This site on an Abi family protein from Lactiplantibacillus posed a mixed chemical problem. Its helices and loops presented leucine, methionine and aromatic side chains among many acidic and neutral polar groups. A minibinder had to cover the nonpolar surface while offering partners to polar groups that would otherwise stay in water.

Target sequence: MEKQVDILFSRGLDITNSTEVRQKIENIGYFKLKGYCFPFYDQKDHFSSGITFDQVYESYVMDQKLHLCLLGLIVRVEAQVKSRLGSFLALKYGPLCYLDEDFFRASEYQSSFLNKMTDDEAKAENRHELYASHYRGTYENTFPIWVAFEMCSLGTLSKFFSDMKTADQKAFSRNIYGGVTNKRLENWLHYLTLVRNCCAHNSRTFKRSFATYPKFSSEDLEFCPNLATKSVFSALYILSKLCFSQNYYQSCIDELKADEQAYSHVSLHDWGFPDNWYDILK

Starting binder sequence: SKDEEFLKTLLQMLENDLDAAEKFMIESGFSPASIPLIMRIAKKDSKNKYEVLTFLIRRWLKARQ

This is the structural model for those sequences.
């Protein structure tokens, strides 16, 4: 640990309490911390002038706070979409809609879903999920769509929505998420999958650009250009439109507001937030 | 295994003799809901027919354990 503190100091990091820094490195892990150092370099393995350990450390701490905030919101939206889409399809097509290949845009999408459903069921059984081991109903061990969705990941749900016929995508988006087009909903579920996976793996979202552009209307982009940054802020905006639990959403952004004030060595701009982010999301 | 031989036998019946397949499913203890579903899929001319039938029959075999 002392050697690791010496390395960071030699690279130009401002360190005032080597004992405290050593303890924080021990709790985070040096390899993980190096990932948060990289955005502060002006040259390979050299910090920009005036960068302090507190800035690096608080970028990590704030990232941890944002991971928990995002995961809590994404879990709720995932459950909402699964429930609402399952009911929508079951009422329109019956509980076993996925057994008809004409439901999908192409027959290979049915095959893909059946295979993924089998894989997700096996994983649920390995975790001893009650519904996976004990489901019995009119359809025996053939799950209705709403049960199948309970076993699937957000990524599988996103793919399933994408593989539906366009008319069904439009009907669902209009009925459940009025003001959100089917193309935006498709894109947003995929974007949230990327964000969710990053947060769940505890990967750096500090100064991160995600692989896919979230889609927004021209009006939204004129109002808030930061939505185009492929960032955490874009994800929180999407979640403000998709999360029906307004009290929970509000409590999450209120906690983030307090965290912003408590961790003064970082700026939420590094996660794509505009100055008026709270007024935008509230 | 017994389950693989059952699957192979029923799929062959569904391909070649739907009346025999229906009788065999009744005698094997398939539910009143499962038999019409399997028969409906077997009668379709679809690209994934036998993949869907395999999926359903394997789930029935698992359920009786």

All structures and effects on binding described here came from computation rather than experiment. Each variant was compared with the baseline, the best design up to that point, and every swap refers to the binder.

## Variant 1

A33P and S46G greatly reduced predicted binding. Binder Ala33 had rested against target Thr138, and binder Ser46 against target Glu101, but the variant could not be placed reliably. Proline lacks a backbone NH and may have disturbed helix 3, while glycine may have loosened the following loop; the effects were not separated.

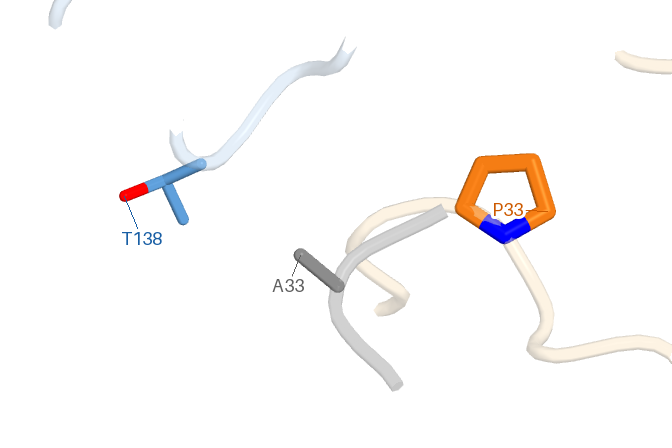
A33P near target Thr138, overlaid on the baseline pose, with the old side chain gray, the new one orange and the target residue blue. Dashes in these pictures mark polar contacts in a single prediction; only those that persist from model to model count as bonds in the text.

## Variant 2

With D3N, M13L, N48H and V52T, predicted binding was sharply reduced, and no dependable complex emerged. Binder Asp3 and Met13, in helix 1, had made no persistent target contact. The binder's loop residue Asn48, however, had hydrogen-bonded to target Glu101, Ser107 and Gln110, and its Val52 had lain against target Leu99. A histidine ring may have fitted this network less well than the compact amide.

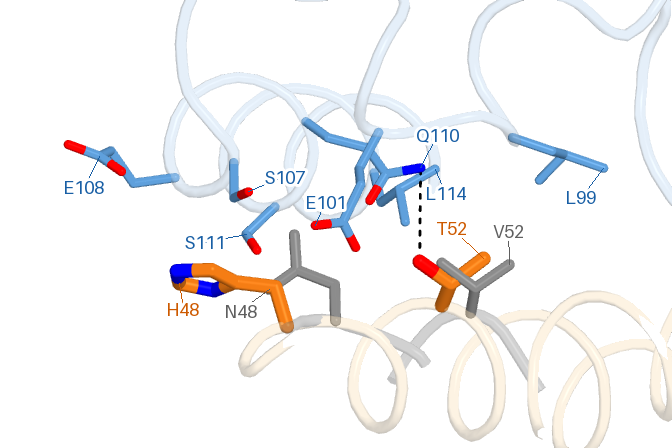
N48H and V52T among target residues including Leu99, Glu101, Ser107 and Gln110.

## Variant 3

S34R, S46K and W60K left predicted binding essentially unchanged. Where binder Ser34 had hydrogen-bonded to target Glu140, arginine added a salt bridge and reached target Thr142. Binder Lys46 paired with target Asp102, but the bridge from binder Lys44 to target Asp100 disappeared, as did binder Trp60's marginal contact with Glu140. Gains and losses may have cancelled, and the swaps were not kept.

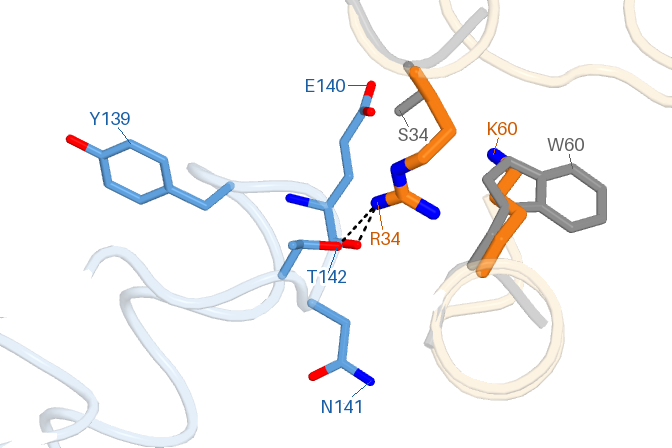
S34R and W60K beside target Tyr139, Glu140, Asn141 and Thr142.

## Variant 4

Combining K44N, N48L, E51R and R59E strongly reduced predicted binding and left the binding mode uncertain. Binder Lys44 and Arg59 had formed salt bridges with target Asp100 and Glu121, respectively; one charge was now removed and the other reversed. Leucine could not reproduce the side-chain hydrogen bonds of binder Asn48, and binder Glu51, the partner of target Ser111, was also replaced. Any of these changes could have contributed.

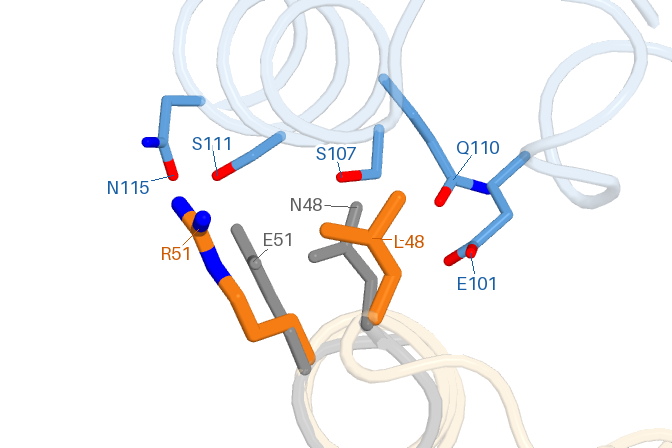
N48L and E51R, superimposed on the baseline pose, near target Glu101, Ser107, Gln110 and Ser111.

## Variant 5

After E51F, V52I and A63S, all in helix 4, predicted binding was much reduced. Binder Phe51 traded a hydrogen bond to target Ser111 for wider packing that included Leu114 and Asn115. Binder Ile52 met target Gln110 instead of Leu99, and binder Ser63 bonded to target Asn141 instead of Arg136. The binder's Leu37 and Leu56 also left target Leu99, suggesting that the new contacts did not repay uncovering this leucine.

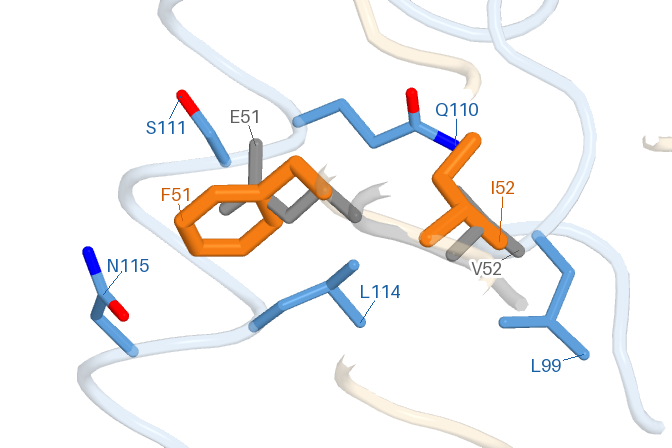
E51F and V52I with target Leu99, Gln110, Ser111, Leu114 and Asn115.

## Variant 6

L37T, E51D and W60Y reduced predicted binding. The binder's shorter Thr37 and Asp51 only grazed target Leu99 and Ser111, where their predecessors had supplied packing and a hydrogen bond, respectively. Binder Tyr60 stayed peripheral, and the backbone of binder Ala63 lost its bond to target Arg136. Insufficient side-chain reach was a plausible cause.

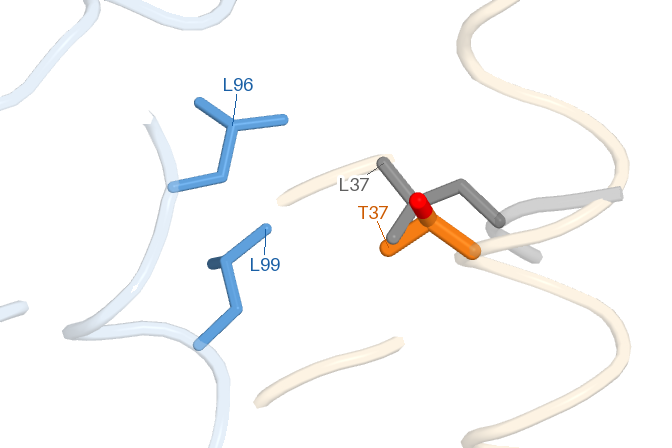
L37T next to target Leu96 and Leu99.

## Variant 7

The swaps S31K, A33T, N48W and W60N severely reduced predicted binding, giving no trustworthy arrangement of the two proteins. The binder's Ser31, Ala33 and, marginally, Trp60 had faced target Thr138 or Glu140. Tryptophan was probably too bulky for the polar niche of binder Asn48. Every replacement of that asparagine had accompanied a large loss, although none was tested alone.

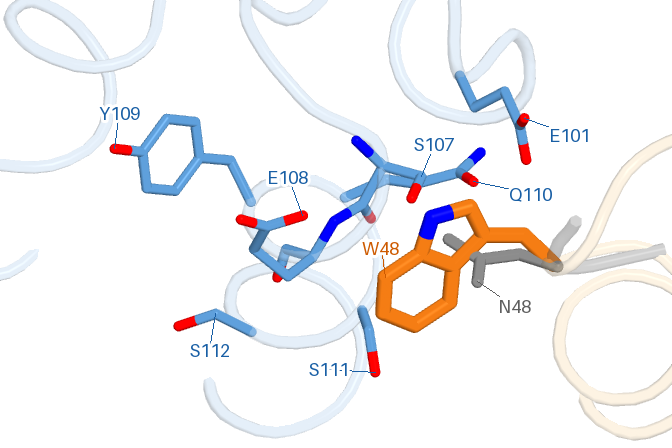
N48W, placed on the baseline pose, near target Glu101 and Ser107 through Ser112.

## Variant 8

With S31K, S34T, L61Q and A63S, predicted binding was improved. In the binder loop, Lys31 gave up serine's side-chain bond to target Glu140 but kept the backbone bond and reached the backbone of target Gly137. Binder Thr34 packed against Glu140 in place of a hydrogen bond, while binder Gln61, like the leucine, made no lasting contact. Binder Ser63 retained its backbone bond to target Arg136 and added packing there. A closer fit to this target loop may have outweighed the weakened contact between binder Ser46 and target Glu101. All four swaps entered the baseline.

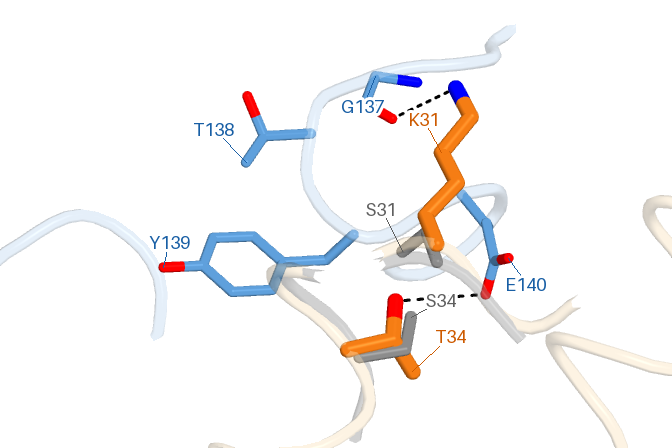
S31K and S34T alongside target Gly137, Thr138, Tyr139 and Glu140.

## Variant 9

T34S, S46E and E51Q markedly reduced predicted binding. Binder Gln51 extended its hydrogen bonding from target Ser111 to Asn115, but binder Ser34 only brushed target Glu140, and binder Leu56 lost target Thr142. Binder Glu46 bonded to the backbone of target Glu101 while bringing its negative charge close to both Glu101 and Asp102. That repulsion may have overridden the added hydrogen bonds.

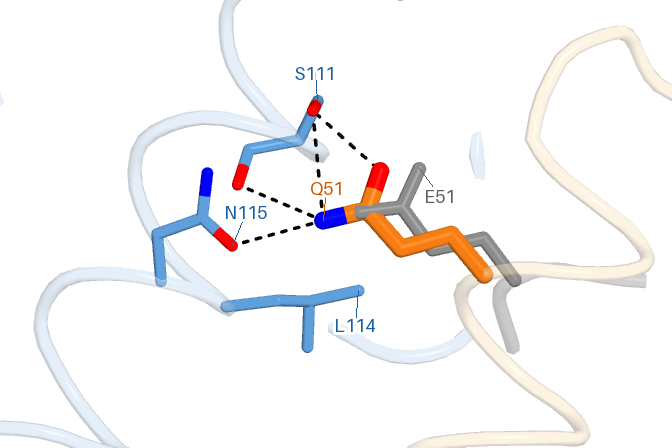
E51Q with target Ser111, Leu114 and Asn115.

## Variant 10

For F55Y, K62I and S63D, predicted binding was greatly reduced. Binder Phe55 had nestled among target Tyr98, Leu99, Leu114 and Met117; tyrosine lost the Tyr98 contact and brought a hydroxyl to a largely nonpolar patch. Replacing binder Lys62 removed salt bridges to target Glu121 and Glu125. A new bridge from binder Asp63 to target Arg136 apparently could not compensate.

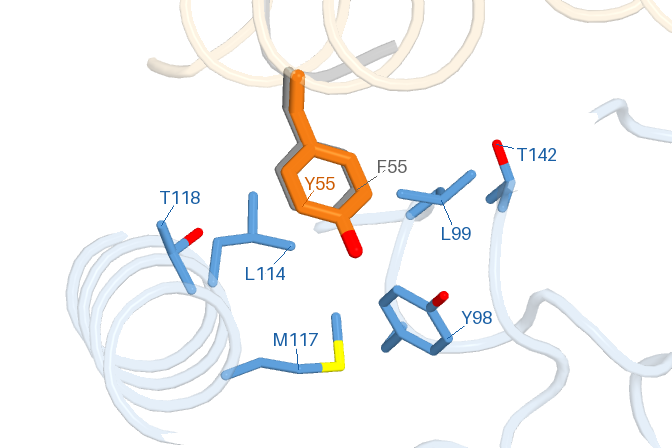
F55Y among target residues including Tyr98, Leu99, Leu114 and Met117.

## Variant 11

K31M, L37K and K44H brought a steep reduction in predicted binding, with no well-defined complex. Methionine lacked the amine of binder Lys31, which had bonded to target Gly137. Lysine put a charge where binder Leu37 had covered target Leu99 and Tyr139. Histidine, mostly uncharged at neutral pH, was probably a poor substitute for binder Lys44 opposite target Asp100.

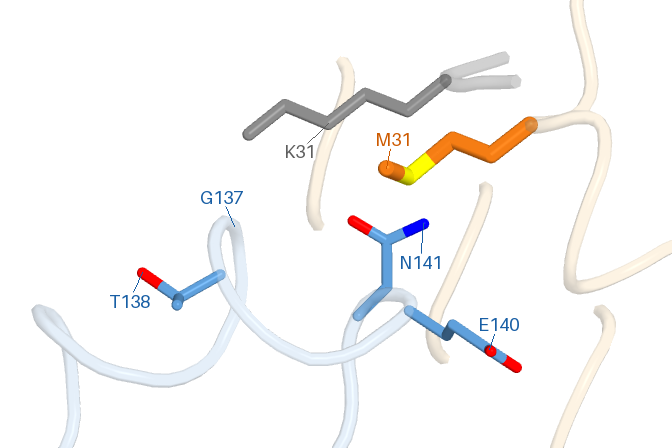
K31M near target Gly137, Thr138, Glu140 and Asn141.

## Variant 12

When I41R, K62R and S63D were introduced, predicted binding was again much reduced, and the binder's placement was unresolved. Binder Lys62 had paired with target Glu121 and Glu125, and arginine preserved its charge; binder Ser63 had contacted target Arg136. These contacts did not explain the loss. Binder Ile41, in helix 3, had no regular target partner, so arginine there might have disturbed the binder's own fold.

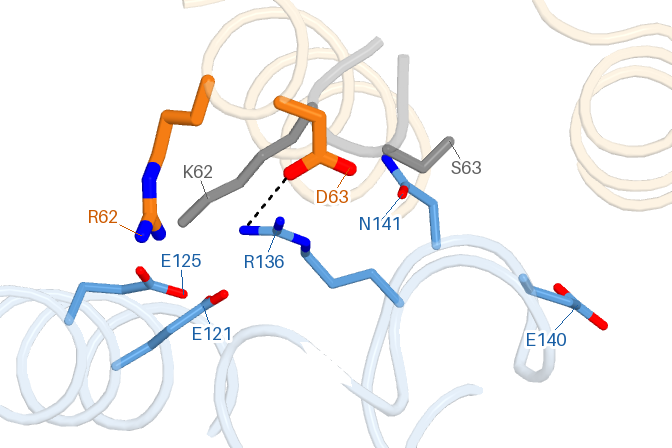
K62R and S63D with target Glu121, Glu125, Arg136, Glu140 and Asn141.

## Variant 13

S46G and L56V improved predicted binding, and both were carried forward. Binder Gly46, like serine, only skimmed target Glu101, while binder Val56 kept target Leu99 but no longer reached Thr142. Binder Lys44 gained a salt bridge to target Asp102, perhaps because glycine let the nearby loop adjust. Tolerance of S46G here pointed toward A33P as the difficulty in variant 1, although the backgrounds differed.

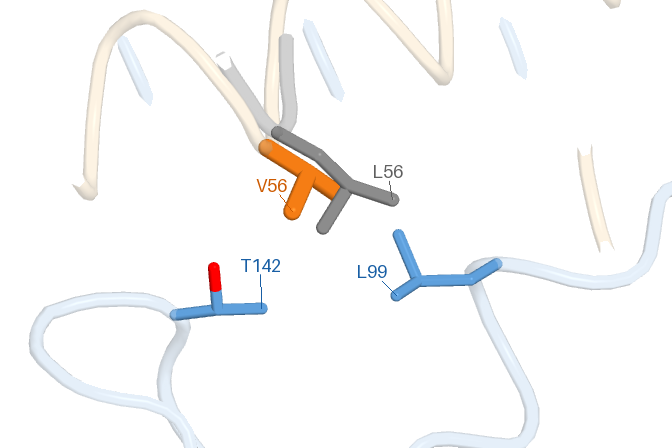
L56V beside target Leu99 and Thr142.

## Variant 14

With P36A, D45G and V52T, predicted binding was improved, and the variant became the baseline. Binder Thr52, similar in shape to valine, remained against target Leu99 and added a hydrogen bond to Gln110, which plausibly suited this boundary between nonpolar and polar surface. Binder positions 36 and 45 made no consistent target contact before or after, but could have acted through backbone conformation. The binder's Arg59 and Ser63 gained packing with target Phe143 and Asn141, respectively, while its Trp60 lost packing with target Glu140. V52T had also appeared in variant 2, so that loss probably involved the accompanying swaps.

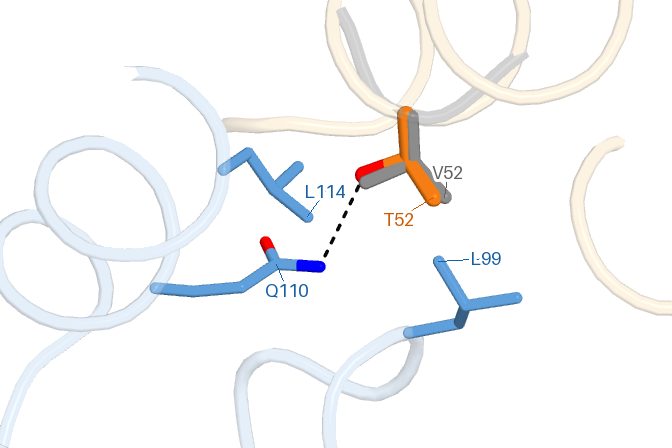
V52T with target Leu99, Gln110 and Leu114.

## The resulting design

Variant 14 was the best design overall, with predicted binding greatly improved over the start and a confidently modelled interface. It carried S31K, S34T, P36A, D45G, S46G, V52T, L56V, L61Q and A63S.

Final binder sequence: SKDEEFLKTLLQMLENDLDAAEKFMIESGFKPATIALIMRIAKKGGKNKYETLTFVIRRWQKSRQ

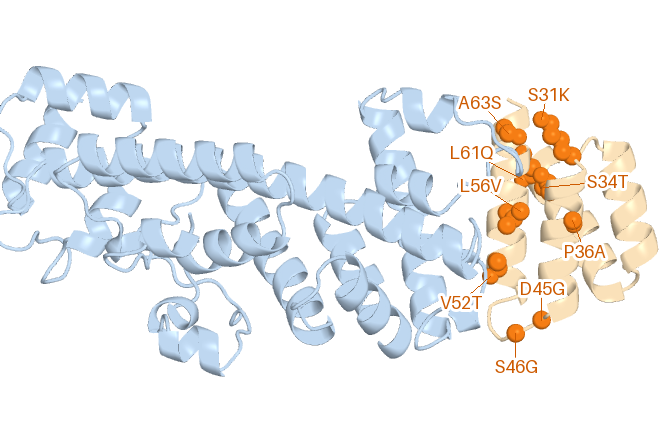
The final complex, with the target pale blue, the binder pale orange and side chains that differ from the start shown as orange spheres.

The predictions favored a nonpolar center over target Leu99, formed by binder Leu37, Phe55 and Val56, with the phenylalanine also reaching target Tyr98, Leu114 and Met117. At its edge they favored a small branched residue at binder position 52, where threonine could also bond to target Gln110. Nearby, the compact amide of binder Asn48 served target Ser107 and Gln110, and binder Glu51 was long enough to reach target Ser111.

Around this center, the favored binder placed positive side chains opposite target carboxylates: Lys44 against Asp100 and Asp102, Arg59 against Glu121, and Lys62 against Glu121 and Glu125. Its Lys31, Trp60 and small residues at positions 33, 34 and 63 engaged the target loop from Arg136 to Asn141, and glycine was accommodated at binder positions 45 and 46.

Because swaps were always tested in groups, individual preferences remained inferences. Within that limit, the predictions argued against replacing binder Asn48 or Glu51, removing the positive charges at 44, 59 or 62, making 37 or 55 more polar, and introducing proline at 33 or an acid at 46 or 63. They favored keeping target Leu99 covered and the surrounding charges matched over simply adding contacts.